# Two Chains on a Helix-Turn-Helix Surface

## The starting complex

The target is a Ner winged helix-turn-helix DNA-binding domain-containing protein from an unclassified member of the Zetaproteobacteria. The helix-turn-helix is a common DNA-binding fold. The binder is an antibody Fv, one heavy and one light variable domain. Structures and outcomes alike are computed from modelled interfaces, not measured.

Target sequence: MKPVQIKAALILTGRSQIDIANDLGVHVSRVNEVINNRSANKRIRIAIAKIVEKDVKAIWPDEAYRRPNGRIIEPARAAA

Starting binder, heavy and light chains: VH: EVQLQESGPSLVKPSQTLSLTCSVTGDSITSRQWSWIRKFPGNKLEYMGYINQSGDTYYHPSLKSRISITRDTSKNQHYLQLSSVTTEDTATYYCANKKGEYWGEGTLVTVSA VL: DIVLTQSPATLSVTPGDSVSLSCRASQSVDFLLHWYQQKSHESPRLLIKYARTLESGIPSRFSGSGSGTDFTLSINSVETEDFGMYFCQQVLDDSYTFGGGTKLEIK

In silico complex, binder last:
Amino acid sequence: MKPVQIKAALILTGRSQIDIANDLGVHVSRVNEVINNRSANKRIRIAIAKIVEKDVKAIWPDEAYRRPNGRIIEPARAAA
Amino acid sequence: EVQLQESGPSLVKPSQTLSLTCSVTGDSITSRQWSWIRKFPGNKLEYMGYINQSGDTYYHPSLKSRISITRDTSKNQHYLQLSSVTTEDTATYYCANKKGEYWGEGTLVTVSA
Amino acid sequence: DIVLTQSPATLSVTPGDSVSLSCRASQSVDFLLHWYQQKSHESPRLLIKYARTLESGIPSRFSGSGSGTDFTLSINSVETEDFGMYFCQQVLDDSYTFGGGTKLEIK
């Protein structure tokens, strides 16, 4: 899913990124990074997936392509 | 409003396959994830498994060799099959959405010779 | 499997009492825990989702607390319709394990 689709799905549930961050004991910036495909944090991905009622693979179907610094770039979508 | 109803035989013989239907109204079965849960005598609940929006299935490890969950999107139904049943499979069987918001009324299935 | 241990197994109370039901997980489930009520001859009813969020239509006398391994369902001023079974469920992994339940009964 694209970041805007994930944000829209969360709005429909009534749970904010701050709510998720507080529930996990993490900074809201970490939740935002996962939503914007800048992090593949498993705890945050699982939490988002459960809240929006989708499997992790349905939201993030491919393993994120990682830079050496651990930052995620978009999955390979060129030429598709 | 989303409504669920279980149907199928109330009596099954040992070694046979238990087959149940969950009929869903008020929503498309491809829009949600759907679970089967059973309640044993003595008020113990067991989560059996679910089917996701794409038709992929996930089963409790203790049942994985005997369970099948399938669907028919044209009938808006999903199905439970449990093979090689024993008297220990006697329970009330429920279908629900995976989030737990909507449940069927349940159907008692007795496994007896 | 993640094991959920509910205590007490039975809780006998008079209407108007306030009570707390415990659910303890064998490993952290973060906030991914639901609470259900099941009255005699009824289907389970979702009360609390994600440890603390009250499901729509559930009376405000019900509340949930806890995270990680230690969770509590509280009922402030038990009413006669509240008697029945209460179950917790972890929704972290694909086993979706239920607790053994607590029976809330009239004293």
């Amino acid at each position: 899913m694209k970041p805007v689709q994930i944000k829209a799905a969360l709005i429909l549930t009534g749970r904010s990124q701050i709510d998720i961050a507080n529930d996990l004991g993490v900074h809201v910036s970490r939740v935002n990074e996962v939503i914007n495909n800048r992090s593949a944090n498993k705890r945050i991905r699982i939490a988002i997936a459960k809240i929006v009622e989708k499997d992790v693979k349905a939201i993030w179907p491919d393993e994120a392509y990682r830079r050496p610094n651990g930052r995620i770039i978009e999955p390979a979508r060129a030429a598709a | 409003e989303v409504q669920l109803q279980e149907s199928g035989p109330s009596l099954v013989k040992p070694s046979q396959t238990l087959s149940l239907t969950c009929s869903v109204t008020g929503d498309s079965i491809t829009s949600r994830q759907w679970s089967w849960i059973r309640k044993f005598p003595g008020n113990k609940l067991e989560y059996m498994g679910y089917i996701n929006q794409s038709g992929d299935t996930y089963y409790h490890p203790s049942l994985k060799s005997r369970i099948s969950i399938t669907r028919d999107t044209s009938k808006n139904q999903h199905y439970l099959q449990l093979s090689s049943v024993t008297t220990e499979d006697t329970a009330t069987y429920y279908c629900a959405n995976k989030k737990g918001e909507y449940w069927g009324e349940g159907t008692l299935v007795t496994v007896s010779a | 499997d993640i094991v959920l241990t509910q205590s007490p197994a039975t809780l006998s109370v008079t209407p108007g009492d306030s009570v707390s039901l415990s659910c303890r997980a064998s490993q952290s489930v973060d906030f991914l825990l639901h609470w259900y009520q099941q009255k005699s001859h009824e289907s389970p009813r979702l009360l609390i989702k994600y440890a603390r969020t009250l499901e729509s239509g559930i009376p405000s006398r019900f509340s949930g607390s806890g995270s990680g391994t230690d969770f509590t369902l509280s009922i402030n001023s038990v009413e006669t319709e509240d008697f029945g079974m209460y179950f917790c469920q972890q929704v972290l992994d694909d086993s979706y394990t239920f607790g053994g339940g607590t029976k809330l009964e009239i004293k």

Residues are numbered sequentially along each chain, not by an antibody scheme.

In the starting model, the heavy chain sits over an acidic turn of the target. Heavy Q33, Y50 and N52 hydrogen-bond to the target's D55, while heavy Q53 and K99 reach the backbone of E53 and I51. The light chain covers a neighbouring helical surface. Light F31 packs among D23, L24, A47 and I51, light D30 pairs with R43, light R52 pairs with D23, and light L32, Y50, V91 and Y96 gather around K50.

## The light chain's second loop

The first mutant carries the light-chain edit R52K. In the parent sequence, R52 forms a salt bridge with the target's D23. With this edit, predicted binding appears unaffected, and the parent sequence stays as it was. K52 only grazes D23, but it keeps the positive charge facing that acid, which may be enough.

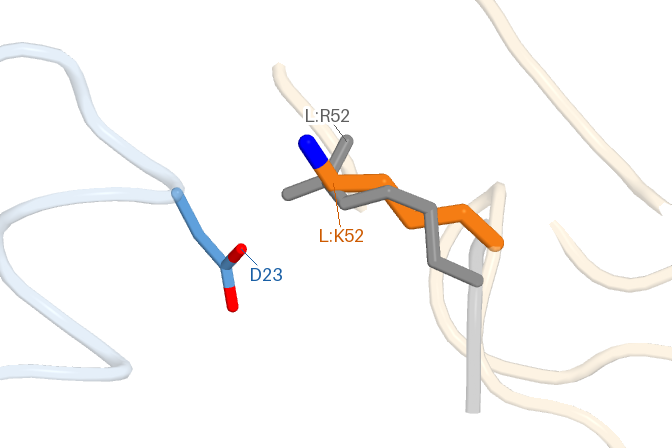
Light-chain edit R52K beside the target's D23, with the old side chain in gray, the new one in orange and the target's residues in blue. Only one of the repeated predictions is pictured each time, with dashes for its possible hydrogen bonds; a bond that most other predictions lack is treated as absent in the text.

The next mutant changes light Y50 to glutamine, Y50Q. Y50 packs on the target's R15, K50 and I51, and its side chain hydrogen-bonds to the backbone of K50. The edit is predicted to impair binding, and it is not kept. The model cannot place Q50 with confidence, so no new contact can be claimed. The likely cost is the aromatic ring, which glutamine cannot replace.

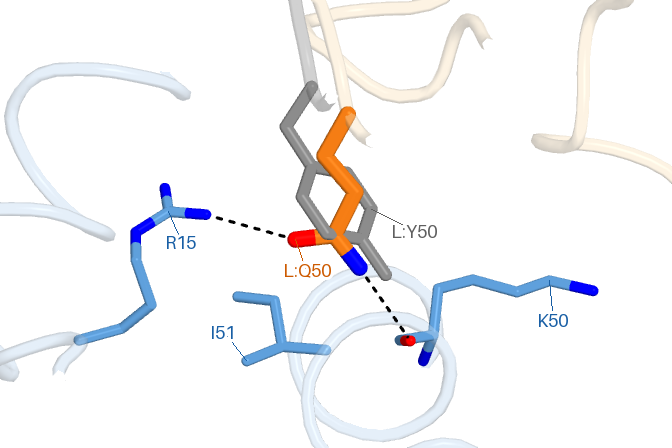
Light-chain edit Y50Q near the target's R15, K50 and I51.

Light R52 changes again, this time to serine: R52S. The residue at stake is still the partner of the target's D23. The model expects diminished binding, and the parent sequence is retained. S52 makes no lasting contact with the target. Serine is short and uncharged, so the probable loss is the charge pairing.

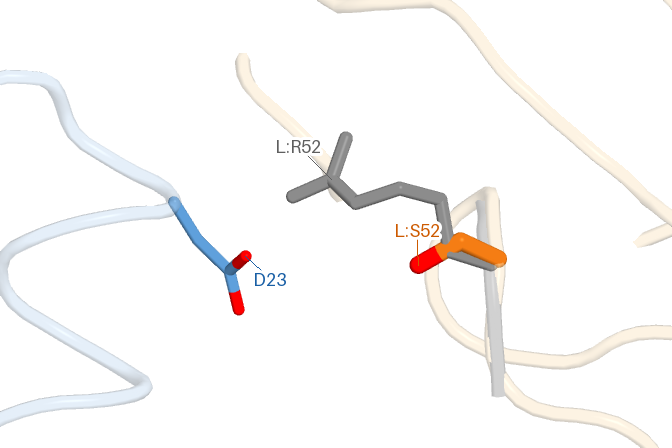
Light-chain edit R52S near the target's D23.

## The heavy chain over the acidic turn

This mutant joins two heavy-chain edits, N52K and K99N. N52 hydrogen-bonds to the target's D55. The K99 side chain hydrogen-bonds to the backbone of I51 and packs on E53. Carrying both, the binder is predicted to bind more weakly than the parent sequence, which remains in place.

K52 gains a salt bridge with D55, and N99 keeps the I51 bond while adding one to E53, as does heavy N97. Heavy Q33 and Y50, however, lose their hydrogen bonds to D55. That loss may outweigh the gains, though the pair does not show which edit is responsible.

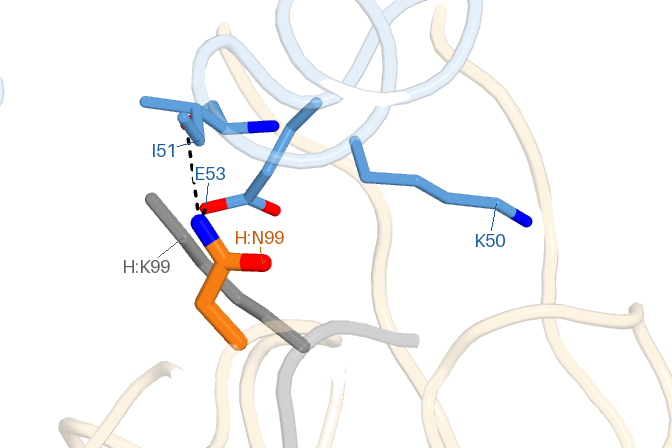
Heavy-chain edit K99N near the target's K50, I51 and E53.

## The light chain's helical contact

Light F31 becomes leucine in the F31L mutant. The phenylalanine packs on the target's D23, L24, A47 and I51. A large loss of affinity is predicted, and the edit is dropped. L31 has no reliable position in the model. Leucine is also hydrophobic, so the deficit probably lies in the size and flatness of the lost aromatic ring.

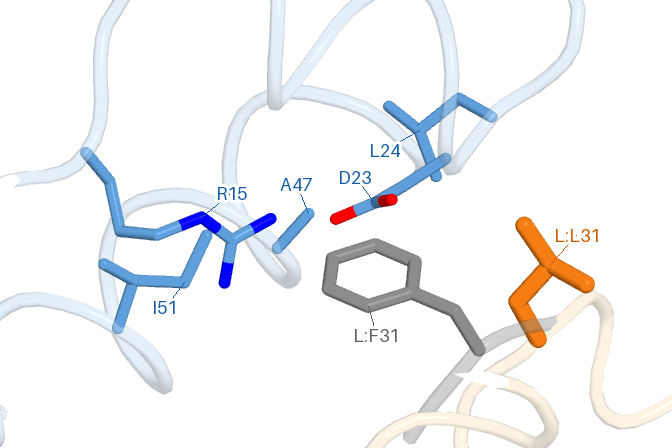
Light-chain edit F31L near the target's R15, D23, L24, A47 and I51.

At light position 50, the edit is now Y50F. The tyrosine packs on the target's R15, K50 and I51 and also bonds to the backbone of K50. In the presence of phenylalanine, predicted binding appears enhanced, and Y50F enters the parent sequence. F50 packs on the same three residues without the hydrogen bond. The ring therefore seems to matter more here than the hydroxyl, though the contacts alone do not explain a gain.

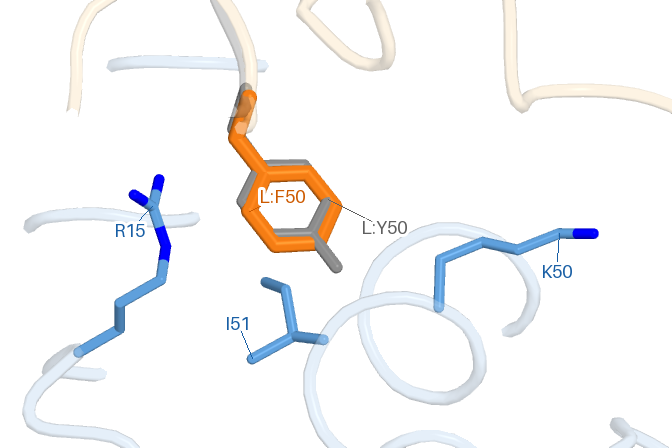
Light-chain edit Y50F near the target's R15, K50 and I51.

Two light-chain edits come next, L32F and L92G. L32 packs on the target's K50, and L92 lightly brushes I46 and K50. Together they are predicted to impair binding, and neither is carried forward. F32 reaches A47 as well as K50, while G92 retains only a faint touch on K50. Elsewhere, light D30 no longer packs on L24 and light D94 loses a salt bridge with K50. The lost charge pair is a plausible cause, but the two edits cannot be separated.

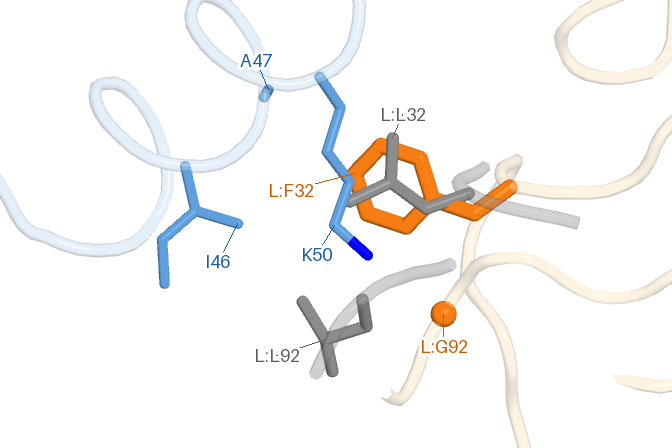
Light-chain edits L32F and L92G near the target's I46, A47 and K50.

L32F returns with a different companion, F31A, also in the light chain. The parent's F31 packs on the target's D23, L24, A47 and I51, and its L32 on K50. Given this pair, the model expects much weaker binding, and the parent sequence is unchanged.

F32 now spreads over L24, I46, A47 and K50, and heavy R32 gains a salt bridge with E53. A31 only skims D23, light D94 loses its pairing with K50, and heavy Y50 its bond to D55. The larger ring at 32 apparently does not make up for these losses, although the share due to each edit is unknown.

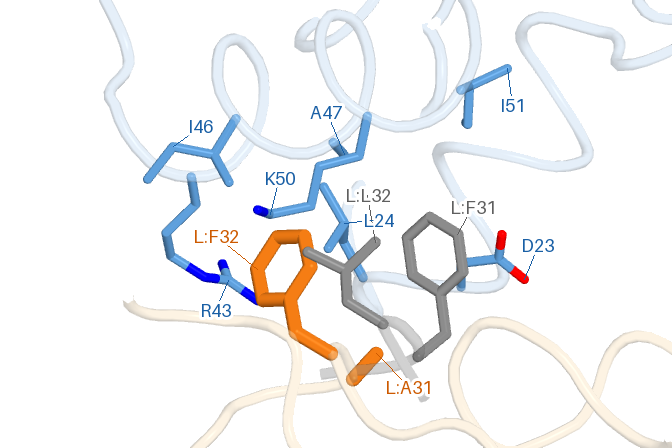
Light-chain edits L32F and F31A near the target's D23, L24, R43, I46, A47, K50 and I51.

## The heavy chain's third and second loops

Heavy K99 is now changed alone, to alanine: K99A. In the current parent, K99 packs on the target's E53. The mutant is flagged for a possible gain in affinity, and the edit is carried forward. A99 still packs on E53. The other changes are losses: heavy Q33 gives up its contacts with E53, and light D94 its salt bridge with K50. The contacts do not explain the improvement.

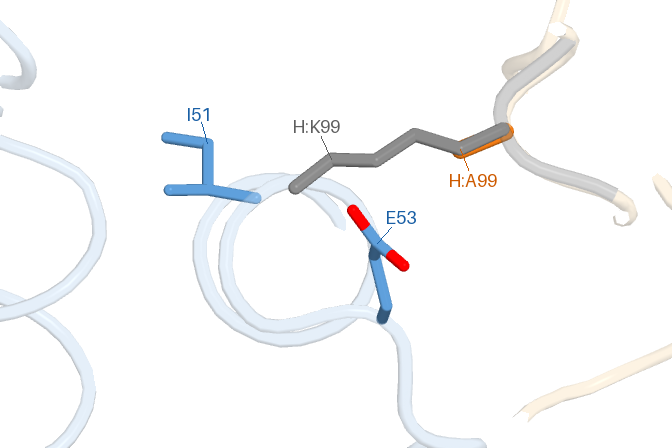
Heavy-chain edit K99A near the target's I51 and E53.

The following mutant combines heavy N52S with light L33F. N52 hydrogen-bonds to the target's D55, whereas L33 has no steady contact with the target. With both edits, the binder is predicted to bind more strongly than the parent sequence, and both are kept.

S52 preserves the bond to D55, and F33 still does not touch the target. Light D94 regains its salt bridge with K50, and light Y96 packs there too. Against this, heavy K98 loses a salt bridge with D55, heavy Y50 stops packing on that residue, and heavy D56 brings a like charge near it. The restored pairing at K50 may help, but credit cannot be divided between the edits.

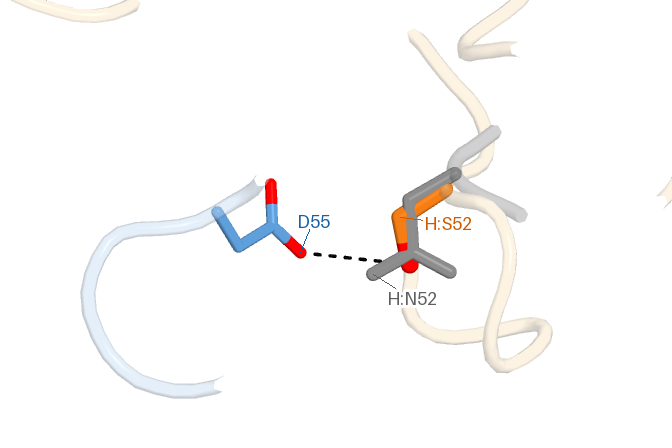
Heavy-chain edit N52S near the target's D55.

## Around the target's K50 and D23

Light V91 becomes isoleucine, V91I. The valine's backbone hydrogen-bonds to the target's K50. This edit is predicted to have no real effect on binding, and the parent sequence stands. I91 keeps the backbone bond and adds packing on K50, while light Y96 ceases to pack there. One contact seems to offset the other.

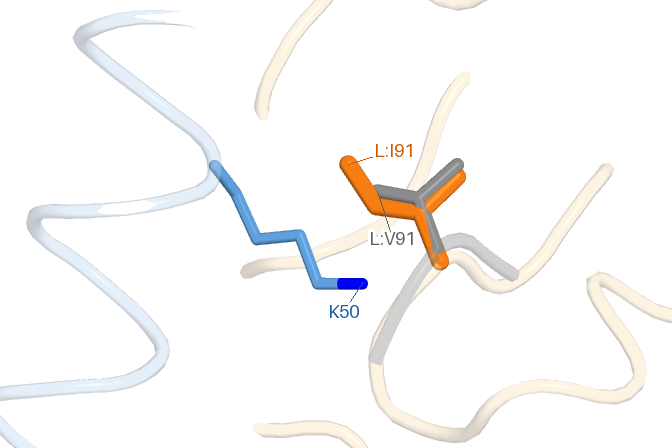
Light-chain edit V91I near the target's K50.

Light R52 is edited once more, to isoleucine: R52I. The arginine still holds its salt bridge with the target's D23. Binding is expected to be greatly diminished, and the edit is set aside. I52 finds no stable contact. A hydrophobic side chain cannot answer the acid's charge, which fits the other results at this position.

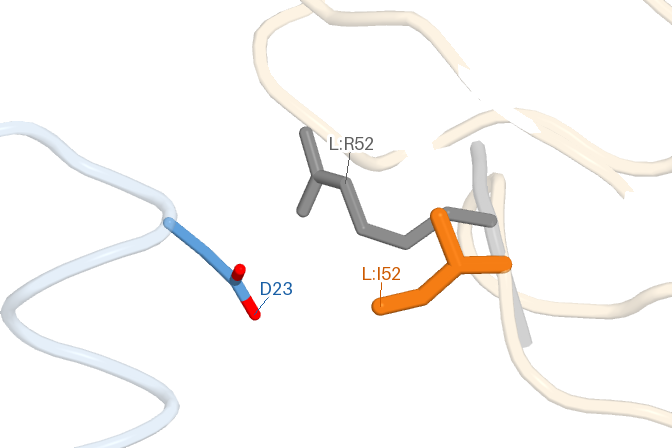
Light-chain edit R52I near the target's D23.

## The two third loops

One mutant pairs heavy K98R with light V91I. K98 lies near the target's K50, a like-charge approach, and V91 bonds to K50 through its backbone. Predicted affinity matches that of the parent sequence, which is left alone. R98 repeats the like-charge approach, and I91 keeps the backbone bond. Heavy Y50 gains packing on D55 as heavy S52 loses its bond there. Both edits are conservative in charge and polarity, which may be why little changes.

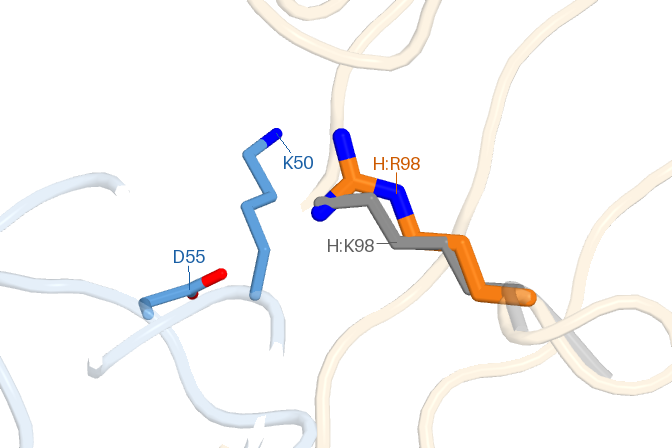
Heavy-chain edit K98R near the target's K50 and D55.

The next combines heavy N97W and light D93Q. N97 is only marginally in contact with the target's E53, and D93 with K50. Binding appears severely diminished in the prediction, and neither edit is retained. W97 still makes just a marginal contact with E53, and Q93 makes none that lasts. Heavy K98 now packs on E53, but heavy Q33 and Y50 lose their bonds to D55, Q33 leaves K54, and light R52 comes near the like-charged R15. The missing bonds to D55 may contribute, though neither edit can be blamed alone.

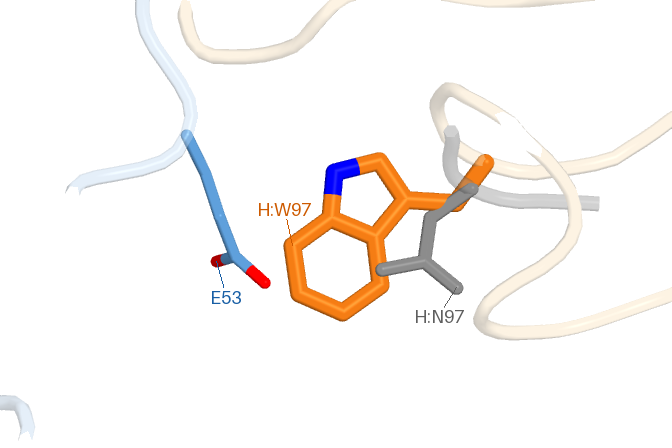
Heavy-chain edit N97W near the target's E53.

## The light chain's first and second loops

Light L32 is reduced to glycine, L32G. The leucine packs on the target's A47 and K50. The edit is predicted to impair binding strongly, and the parent sequence persists. The model gives no dependable position for G32. Glycine has no side chain to supply the lost hydrophobic surface, the simplest likely reason.

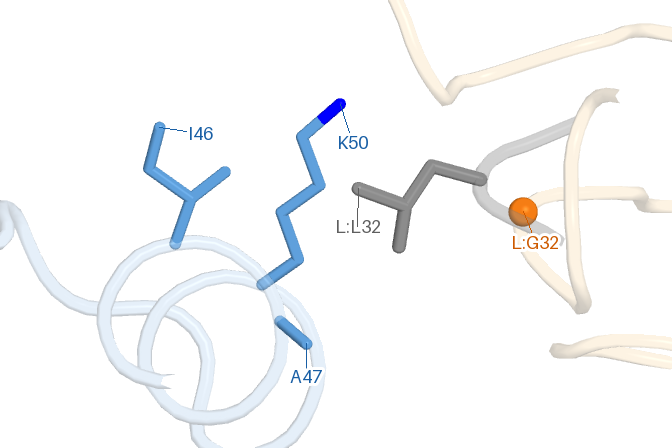
Light-chain edit L32G near the target's I46, A47 and K50.

Another double mutant carries heavy R32N and light F50E. R32 makes slight contact with the target's E53, and F50 packs on K50 and I51. The model expects far poorer binding, and both edits are discarded. Neither new side chain is placed with confidence. Replacing an aromatic ring with a charged group probably sacrifices packing on I51, but the contribution of R32N remains open.

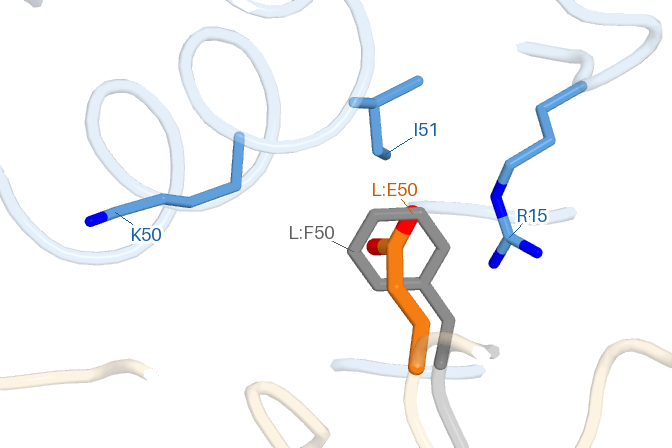
Light-chain edit F50E, laid onto the earlier design's pose, near the target's R15, K50 and I51.

Light D30 becomes lysine in the D30K mutant. The aspartate packs on the target's L24 and forms a salt bridge with R43. A large loss of affinity is predicted, and the parent sequence is kept. The whole pose shifts. The K30 side chain hydrogen-bonds to the backbone of D23 and packs on that residue, while heavy Q53 moves its contacts from E53 to D55 and heavy Y50 loses its bond to D55. Reversing the charge opposite R43 is the likely trigger.

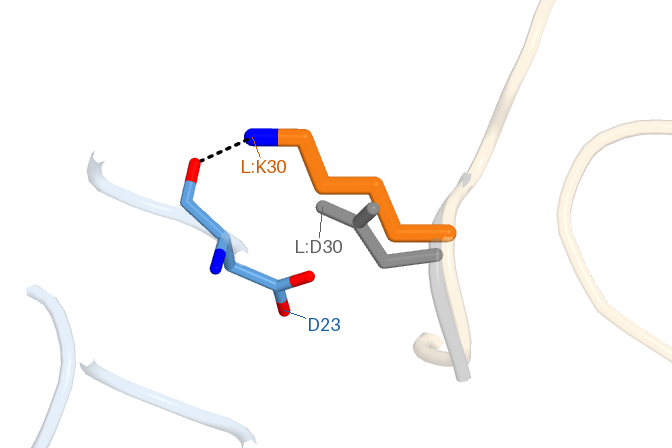
Light-chain edit D30K near the target's D23, with the old binder laid onto the new pose.

## What this target wants from a binder

The best design carries light Y50F and L33F with heavy K99A and N52S. Its binding is predicted to be far better than that of the starting design.

Final binder, heavy and light chains: VH: EVQLQESGPSLVKPSQTLSLTCSVTGDSITSRQWSWIRKFPGNKLEYMGYISQSGDTYYHPSLKSRISITRDTSKNQHYLQLSSVTTEDTATYYCANKAGEYWGEGTLVTVSA VL: DIVLTQSPATLSVTPGDSVSLSCRASQSVDFLFHWYQQKSHESPRLLIKFARTLESGIPSRFSGSGSGTDFTLSINSVETEDFGMYFCQQVLDDSYTFGGGTKLEIK

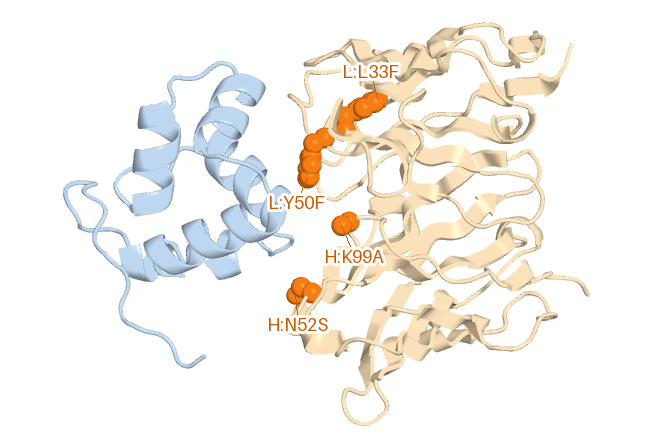
The whole final complex, with the target in pale blue, the binder in pale orange and the side chains that differ from the start as orange spheres.

On the light chain, the predictions favor phenylalanine at 31, set among the target's D23, L24, A47 and I51; leucine is much worse there. Position 32 needs hydrophobic bulk against A47 and K50. Leucine serves, glycine does not, and phenylalanine fails only in company with other edits, so its own merit is unsettled. Position 50 favors an aromatic ring, preferably without the hydroxyl. Position 52 needs a positive charge facing D23, from arginine or lysine, and position 30 should stay acidic opposite R43. Position 91 accepts valine or isoleucine, as its bond to K50 comes from the backbone.

On the heavy chain, the acidic turn is met by polar groups: Q33, Y50 and S52 at D55, and Q53 at the backbone of E53. Of these, only 52 is varied. Serine there belongs to a favorable pair and lysine to an unfavorable one, so the preference is tentative. At 99, small alanine is favored over lysine. Tryptophan at 97 is best avoided, with the reservation that it was tested only alongside another edit.

Overall, the predictions favor keeping hydrophobic and aromatic packing over the helices, matching each charged target residue with its opposite, and preserving the hydrogen bonds at D55.